A lone phenylalanine, set on a strand near a valine-rich helix, is the most distinctive residue of this site on the target, a bacterial OmpA family protein.

The target's sequence is: MAGIAASGCASHKFVRDQVAVVDNHVTAVEGTARDALDRANAAHKLAEGKFLYQVVLSDDSVKFPTDRHALSPEAEQRLSELAERLKGENKNVYLEIQGHTDSTGTEAYNEQLGAARAEAVRLYLNKQGVPLNRMATISYGQTVPVAPNDTKEGRSQNRRVAIIVLS

The starting design, a three-helix minibinder of 65 residues, is: SEREERLAREFEEYLEEVRKALEKGEEAYMDALLSLVIWMMANMSDEEYERYKREMKRRLVEWAQ

The predicted pose of the binder on its target:
Amino acid sequence: MAGIAASGCASHKFVRDQVAVVDNHVTAVEGTARDALDRANAAHKLAEGKFLYQVVLSDDSVKFPTDRHALSPEAEQRLSELAERLKGENKNVYLEIQGHTDSTGTEAYNEQLGAARAEAVRLYLNKQGVPLNRMATISYGQTVPVAPNDTKEGRSQNRRVAIIVLS
Amino acid sequence: SEREERLAREFEEYLEEVRKALEKGEEAYMDALLSLVIWMMANMSDEEYERYKREMKRRLVEWAQ
Repeated sequence: MAGIAASGCASHKFVRDQVAVVDNHVTAVEGTARDALDRANAAHKLAEGKFLYQVVLSDDSVKFPTDRHALSPEAEQRLSELAERLKGENKNVYLEIQGHTDSTGTEAYNEQLGAARAEAVRLYLNKQGVPLNRMATISYGQTVPVAPNDTKEGRSQNRRVAIIVLS
Repeated sequence: SEREERLAREFEEYLEEVRKALEKGEEAYMDALLSLVIWMMANMSDEEYERYKREMKRRLVEWAQ
């Protein structure tokens, strides 16, 4: 019966349990989603504008040591290229600088680490000529992963700074 | 309306990603579900959110059958 043209039944077994299981899944993601959106909305008050593009500095392409916020030479090179690009464009853009961590450590600790990483990027860009009043930092800590936190590779991708360019 | 048609279309697109993620396991399923819920919260009024949430739950239970 299950294997007939309605073959999707076999691949969805963990959803088949009960309505309560679906409710639990939805409730779990609602908490995470609301926290992430509340943080994003607070940051956008400082940089409302149209999205132009983004630059992502992740540990799998540039180094962010797990417990450090120092910029690697590779990260500095990428940021210098961004600053040069912004000077060439000669526009009134705003930068939202988002700090992200893996799930290692407490949520409170990771919020602070994300903030420190974002601030390091902001200060470097300022040294390269980007005015401080055109940049806002926000930390998402561990709450917005882009890869699984239970693998080394995934944690490396989650350790990142995303720079959103807005006009 | 055009807005309502866009919401319905995008909802189905996000929901299809959840369906595909079920084949990959619980982590992929929960990640896709999170993406759908984030999009719903970001793009819907409270009333629309509750209406689509009920439909989302109905569809998830339906796939269990």

All structures and binding effects here are model predictions, and experiments might show something different.

## Leucine 60 to alanine

Is L60A likely to make the binder stickier toward the target? No, predicted binding is about the same. Neither the starting design nor this mutant, with its trimmed side chain in helix 3, can be placed reliably on the target.

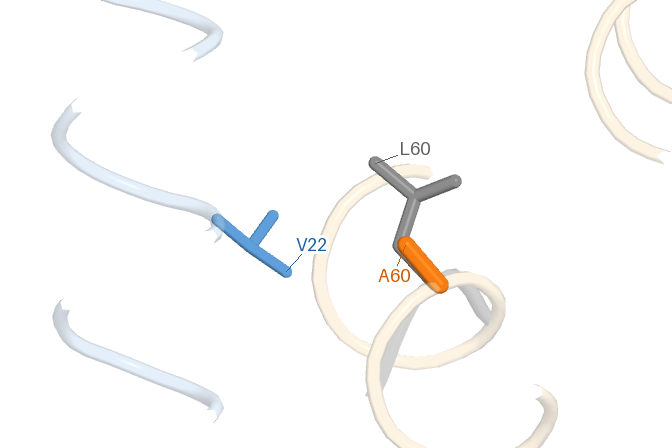
L60A near target Val22, with the old binder laid onto the new pose, the old side chain gray, the new one orange and target residues blue. Dashes in these pictures mark polar contacts in a single prediction; the text follows the consensus of the predictions, so the two can differ.

## Glutamate 27 to glutamine

In the model, does E27Q tighten or loosen the complex? Neither, to any clear degree. Removing this negative charge from binder helix 2 leaves the docking uncertain.

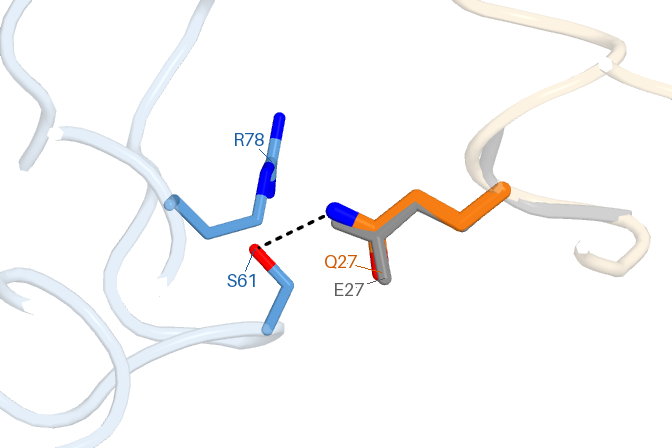
E27Q near target Ser61 and Arg78, with the old binder overlaid on the new pose.

## Isoleucine 38 to phenylalanine

Does I38F make this a weaker binder? Not weaker, just about equivalent in the prediction. A larger, aromatic side chain in helix 2 does not settle where the binder sits.

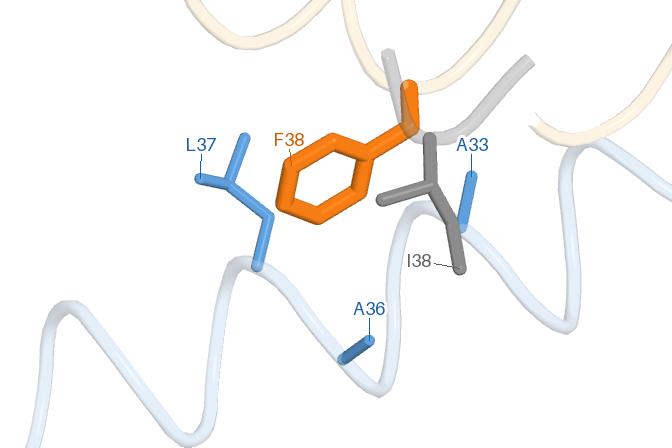
I38F with target Ala33, Ala36 and Leu37.

## Lysine 57 to proline

Consider K57P. Does it raise, lower or preserve predicted binding? It roughly preserves it. Proline could disrupt binder helix 3, but without a dependable pose there may be little to lose.

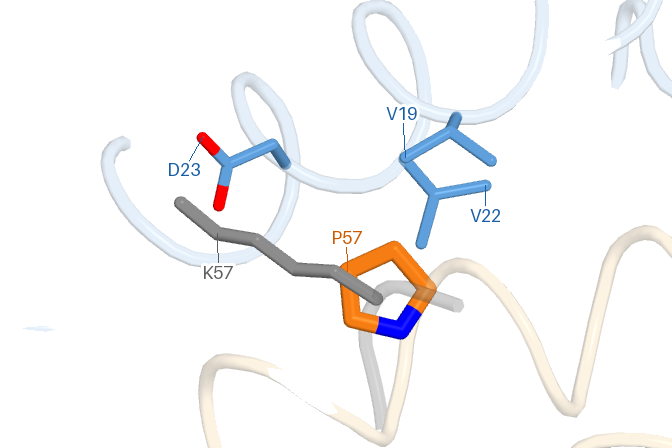
K57P near target Val19, Val22 and Asp23, with the old binder overlaid on the new pose.

## Positions 25 and 60

Is G25Q+L60A likely to make the binder stickier? No, binding is expected to stay much the same. Replacing a flexible loop glycine while trimming the helix 3 leucine still leaves the binder's placement unresolved.

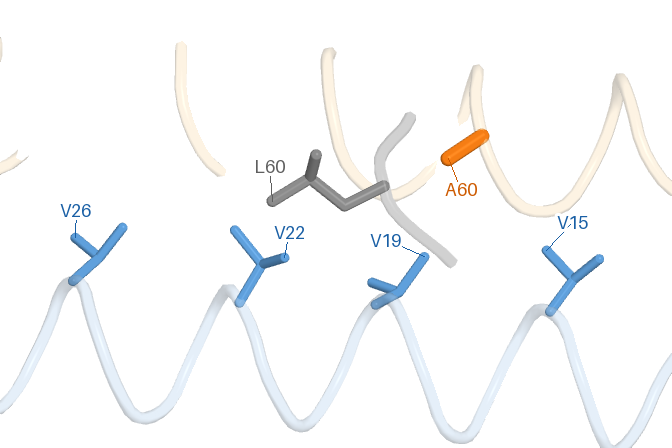
L60A with target Val15, Val19, Val22 and Val26.

## Valine 37 to tyrosine

Does V37Y tighten or loosen the modelled complex? It loosens it. Tyrosine may be too bulky for this spot in binder helix 2, though neither version docks clearly enough to tell. The starting design remains the best design so far.

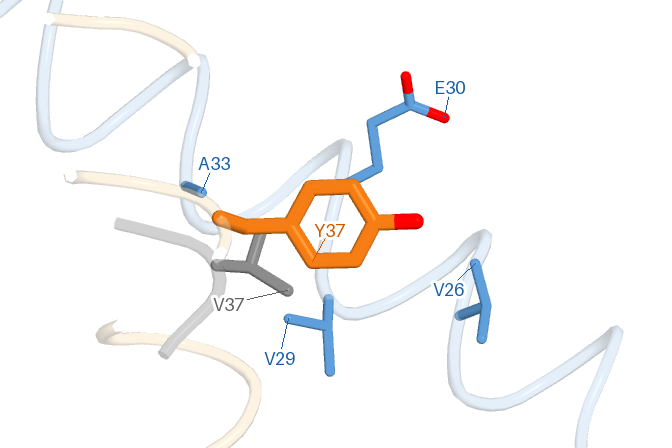
V37Y with target Val26, Val29, Glu30 and Ala33.

## Aspartate 31 to threonine

Does D31T make this a weaker binder? Not weaker; it is predicted to be far stronger. The binder now takes a definite pose, in which Thr31 of helix 2 makes a backbone hydrogen bond to target Gln54 and rests against target Gln54 and Val56.

Aspartate's charge is costly to shield from water, so a neutral side chain with a methyl group plausibly suits this strand better. D31T is carried forward.

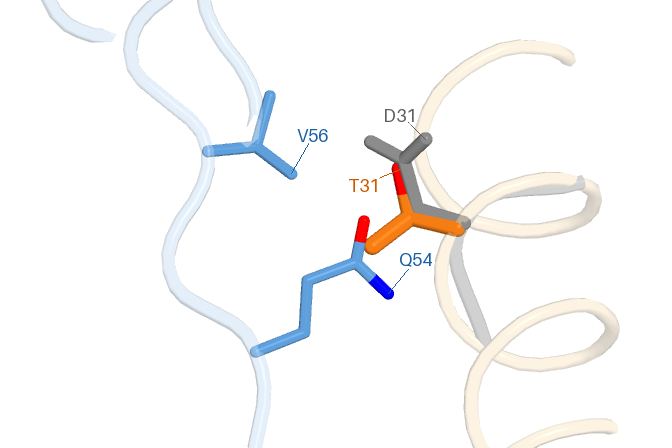
D31T near target Gln54 and Val56, with the old binder overlaid on the new pose.

## Glutamate 26 to arginine

Consider E26R. Does it raise, lower or preserve computed binding? It more or less preserves it. In binder helix 2, Glu26 touches target loop residues Ala147 and Pro148. Arg26 keeps the former contact and hydrogen-bonds to the backbone of target Val146, while binder Lys53 leaves target Val26. These changes may cancel, and the substitution is not kept.

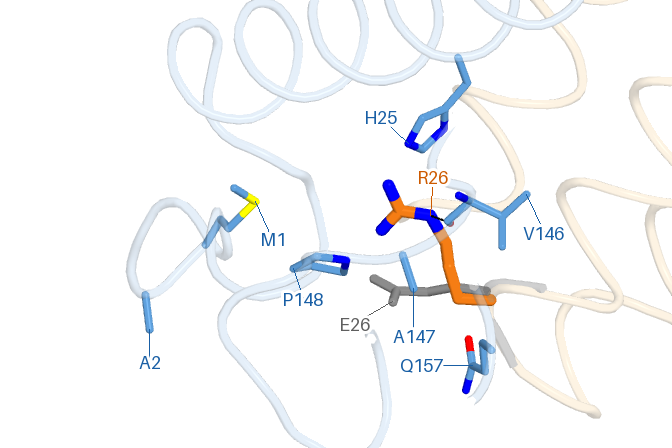
E26R with target His25, Val146, Ala147, Pro148 and Gln157.

## Positions 61 and 63

Is V61L+W63F likely to make the binder stickier? Yes, the model expects so. In binder helix 3, Val61 meets target Val19 and Val22, whereas the longer Leu61 meets target Gln18 and Val19. Neither aromatic residue at position 63 holds a lasting target contact.

Elsewhere, binder Lys53 shifts its packing from target Val26 to Glu30, and binder Ala64 leaves target Gln18. Neither substitution can be credited alone, and both join D31T in the best design so far.

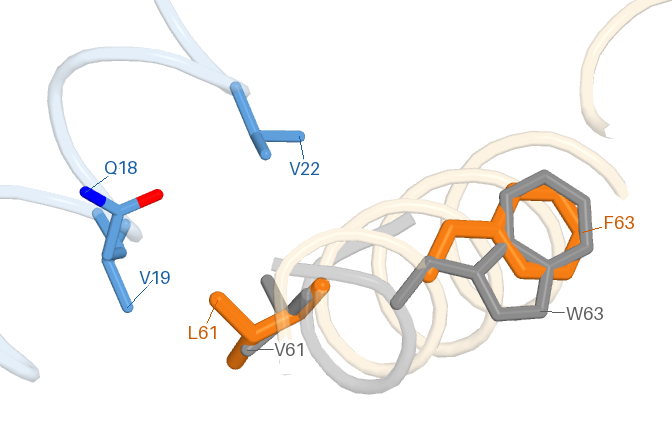
V61L+W63F with target Gln18, Val19 and Val22.

## Tyrosine 29 to serine

In the model, does Y29S tighten or loosen the complex? It loosens it greatly. Tyr29 of binder helix 2 lies against target His25, and with serine the binder has no reliable pose. The broad ring probably supplies a packing surface that serine cannot, and Tyr29 stays.

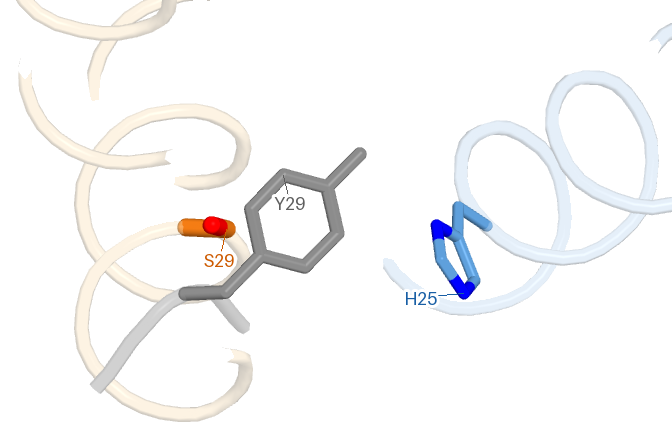
Y29S with target His25.

## Glutamate 26 to phenylalanine

Does E26F make this a weaker binder? Yes, a far weaker one in the prediction. Binder position 26 trades target Ala147 and Pro148 for Val146 and Gln157. Its neighbour Glu27 loses packing on that valine and a backbone hydrogen bond to that glutamine, and binder Tyr14 leaves target Phe51.

The ring may be crowding its neighbour out. New contacts, including a salt bridge from binder Glu27 to target Arg78, do not appear to compensate, and the mutant is dropped.

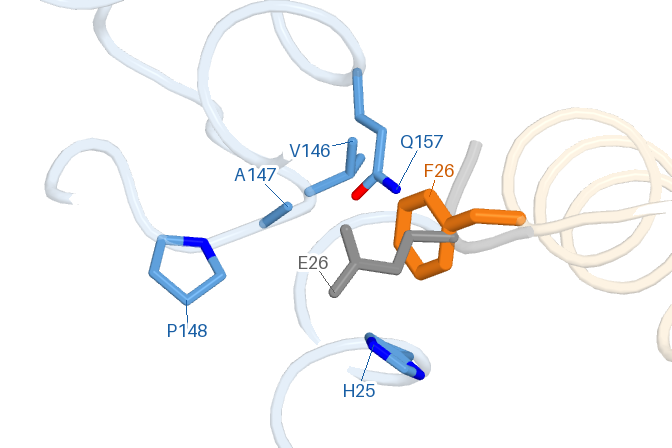
E26F with target Val146, Ala147, Pro148 and Gln157.

## Positions 33 and 57

Consider L33F+K57A. Does it raise, lower or preserve predicted binding? It lowers it sharply. Leu33 of binder helix 2 nestles against target His25 and Val29. Lys57 of helix 3 lies along target Val22 and Val26 and forms a salt bridge with target Asp23.

The mutant no longer docks clearly. Extra bulk at 33, the missing lysine or both could be responsible, and the pair is discarded.

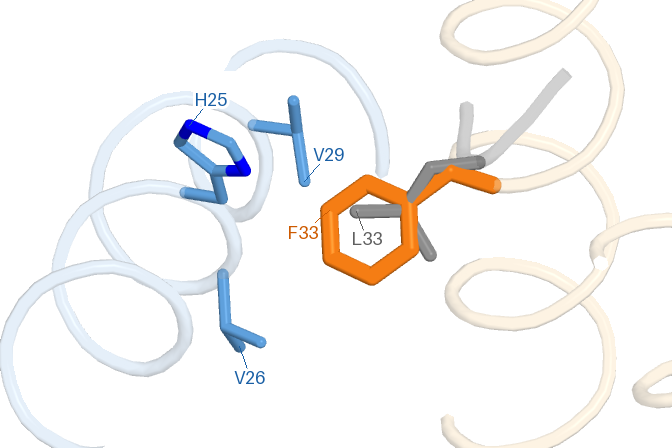
L33F with target His25, Val26 and Val29.

## Positions 26 and 42

Is E26Q+A42G likely to make the binder stickier? No, it is predicted to be much less sticky. Binder Gln26 gives up the target loop for a hydrogen bond to target His25. Binder Ala42 only grazes target Leu37, Gly49 and Phe51, while Gly42 just brushes target Lys50. Binder Tyr14 again loses target Phe51.

Glycine may destabilize helix 2, or position 26 may prefer a charged residue, but the pair cannot separate these effects. Neither substitution is kept.

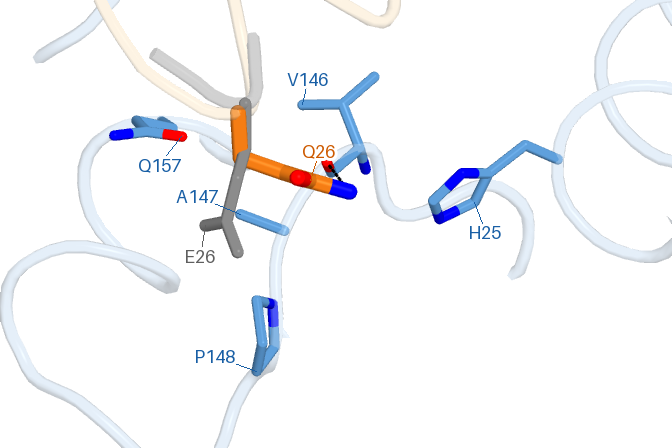
E26Q with target His25, Val146, Ala147, Pro148 and Gln157.

## Glutamate 27 to serine

Does E27S tighten or loosen the modelled complex? It tightens it. Like the glutamate, binder Ser27 touches target Val146 and Gln157, but it lacks the backbone hydrogen bond to the latter. Binder Glu26 also leaves target Ala147, and binder Thr31 leaves target Val56.

The contacts do not explain the gain, though a small, neutral side chain may be easier to accommodate. E27S is carried forward.

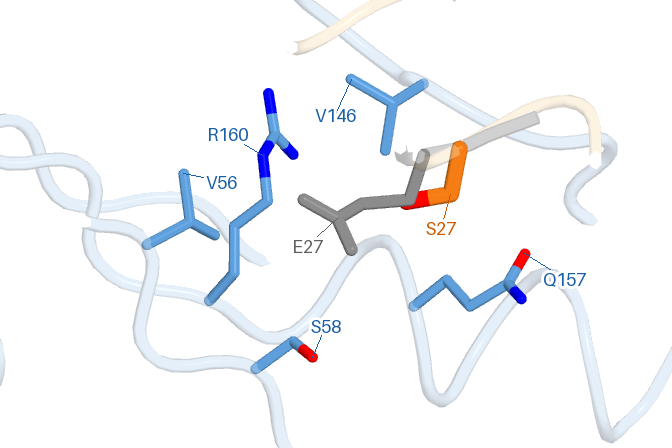
E27S with target Val56, Val146, Gln157 and Arg160.

## Lysine 53 to glutamate

Does K53E make this a weaker binder? Yes, it is computed to be much weaker. Lys53 of binder helix 3 rests against target Glu30 in a salt bridge, and after the charge reversal no dependable pose remains. Repulsion between the two glutamates is a likely cause, and the lysine stays.

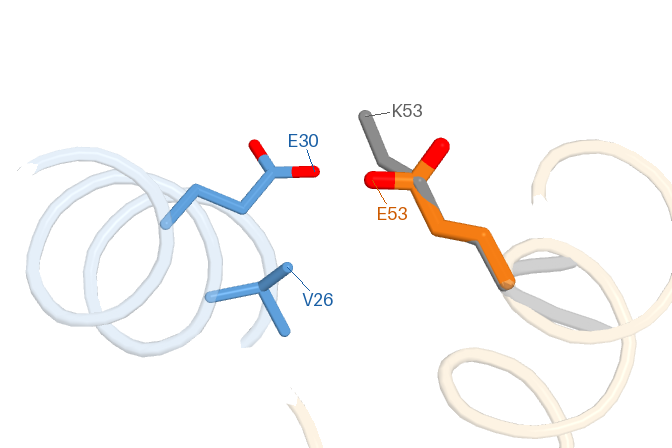
K53E near target Val26 and Glu30, with the mutant laid onto the earlier design's pose.

## Positions 35 and 61

Consider S35N+L61E. Does it raise, lower or preserve modelled binding? It lowers it greatly. Ser35 of binder helix 2 touches target Phe51 and hydrogen-bonds to target Gln54, while binder Leu61 by now covers target Gln18, Val19 and Val22.

The mutant's placement is uncertain. Asparagine may fit poorly, and a charge is probably unwelcome beside valines, but neither effect is isolated. Both substitutions are dropped.

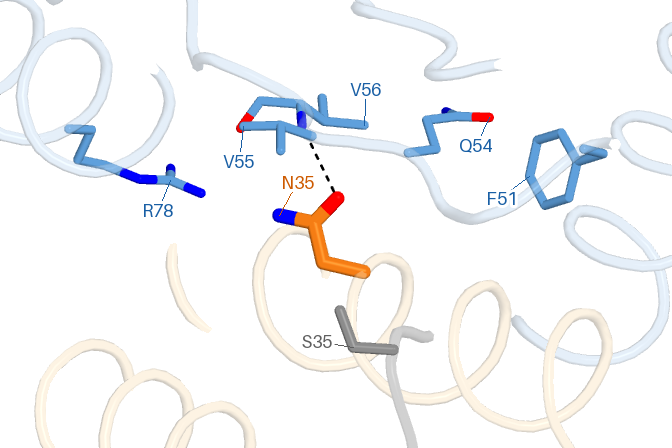
S35N with target Phe51, Gln54 and Val56.

## Asparagine 43 to glutamate

Is N43E likely to make the binder stickier? No, it is expected to be far less sticky. Asn43 of binder helix 2 hydrogen-bonds to target Lys50, which Glu43 scarcely reaches despite its opposite charge. Geometry may matter more than charge here, although one lost bond hardly explains so large a drop. Asn43 is retained.

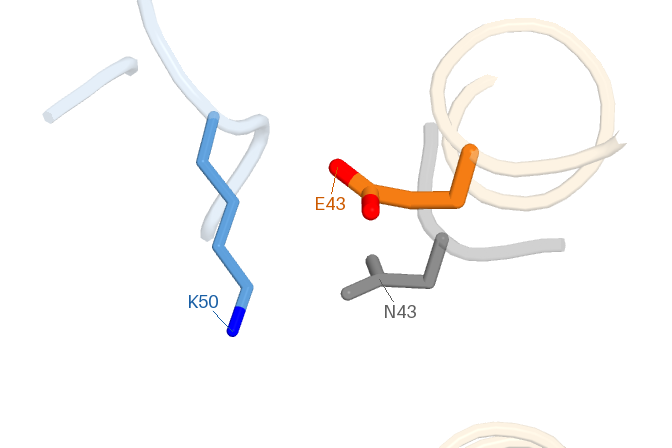
N43E with target Lys50.

## Positions 29 and 38

In the model, does Y29N+I38Y tighten or loosen the complex? It loosens it severely. Binder position 29 loses its hold on target His25. Binder Ile38 sits among target Ala33, Leu37, Phe51 and Ile164, whereas Tyr38 meets target Val29 and Gln54.

The binder shifts, gaining contacts with target Val15 and Gln18 while its Tyr14 and Ser27 lose their partners. Removing one ring or crowding a hydrophobic pocket with another could each contribute, and neither substitution is kept.

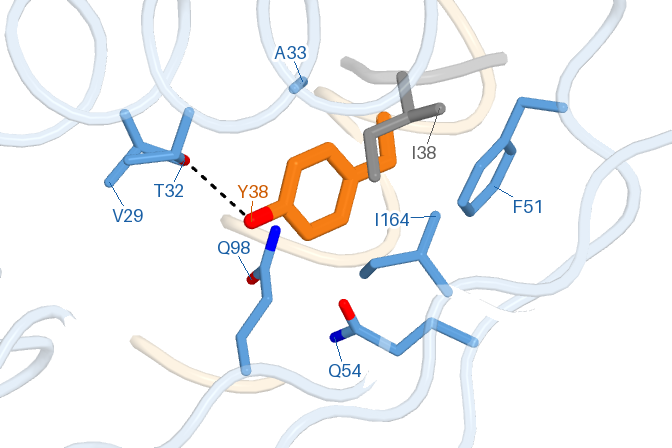
I38Y with target Val29, Ala33, Phe51, Gln54 and Ile164.

## Leucine 34 to tyrosine

Does L34Y make this a weaker binder? No, it is predicted to be roughly equivalent. Tyr34 of binder helix 2 keeps leucine's contacts with target Val29, Thr32 and Ala33, adds target Gln54 and Ile164, and hydrogen-bonds to target Gln98. Binder Ile38 loses target Ile164, perhaps offsetting those gains, and Leu34 stays.

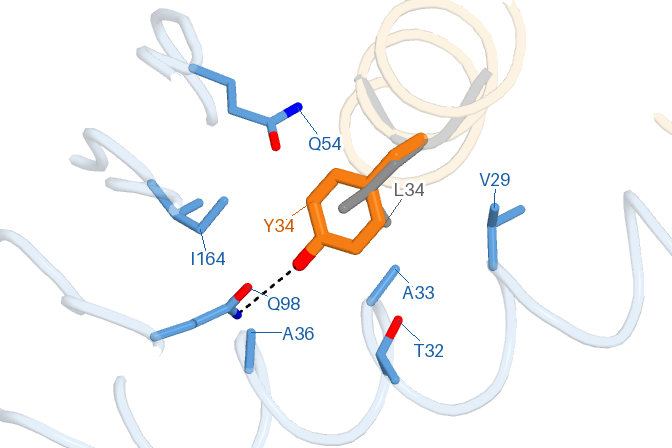
L34Y with target Val29, Thr32, Ala33, Gln54, Gln98 and Ile164.

## What does this target want from a binder?

The best design overall carries E27S+D31T+V61L+W63F and is predicted to bind far better than the start: SEREERLAREFEEYLEEVRKALEKGESAYMTALLSLVIWMMANMSDEEYERYKREMKRRLLEFAQ

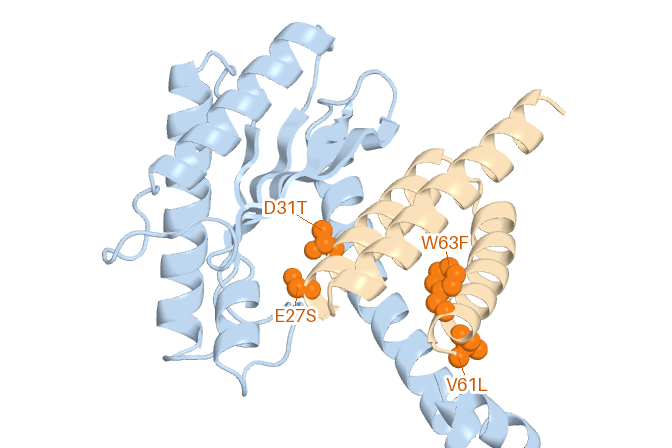
The final complex, with the target pale blue, the binder pale orange and side chains that differ from the start as orange spheres.

The predictions favor a hydrophobic face on binder helix 2, with Tyr29 against target His25, Leu33, Leu34, Val37 and Met41 along the target helix, and Ile38 beside target Phe51. Small, neutral polar residues suit its borders: Ser27 by target Val146, Thr31 and Ser35 at target Gln54, and Asn43 at target Lys50. On binder helix 3, they favor Lys53 and Lys57 opposite target Glu30 and Asp23, and Leu61 against the target's valines.

They disfavor acidic residues at binder positions 31, 43 and 53, serine at 29, and aromatic rings at 26 and 37, although 34 tolerates one. Extra contacts alone do not ensure better predicted binding.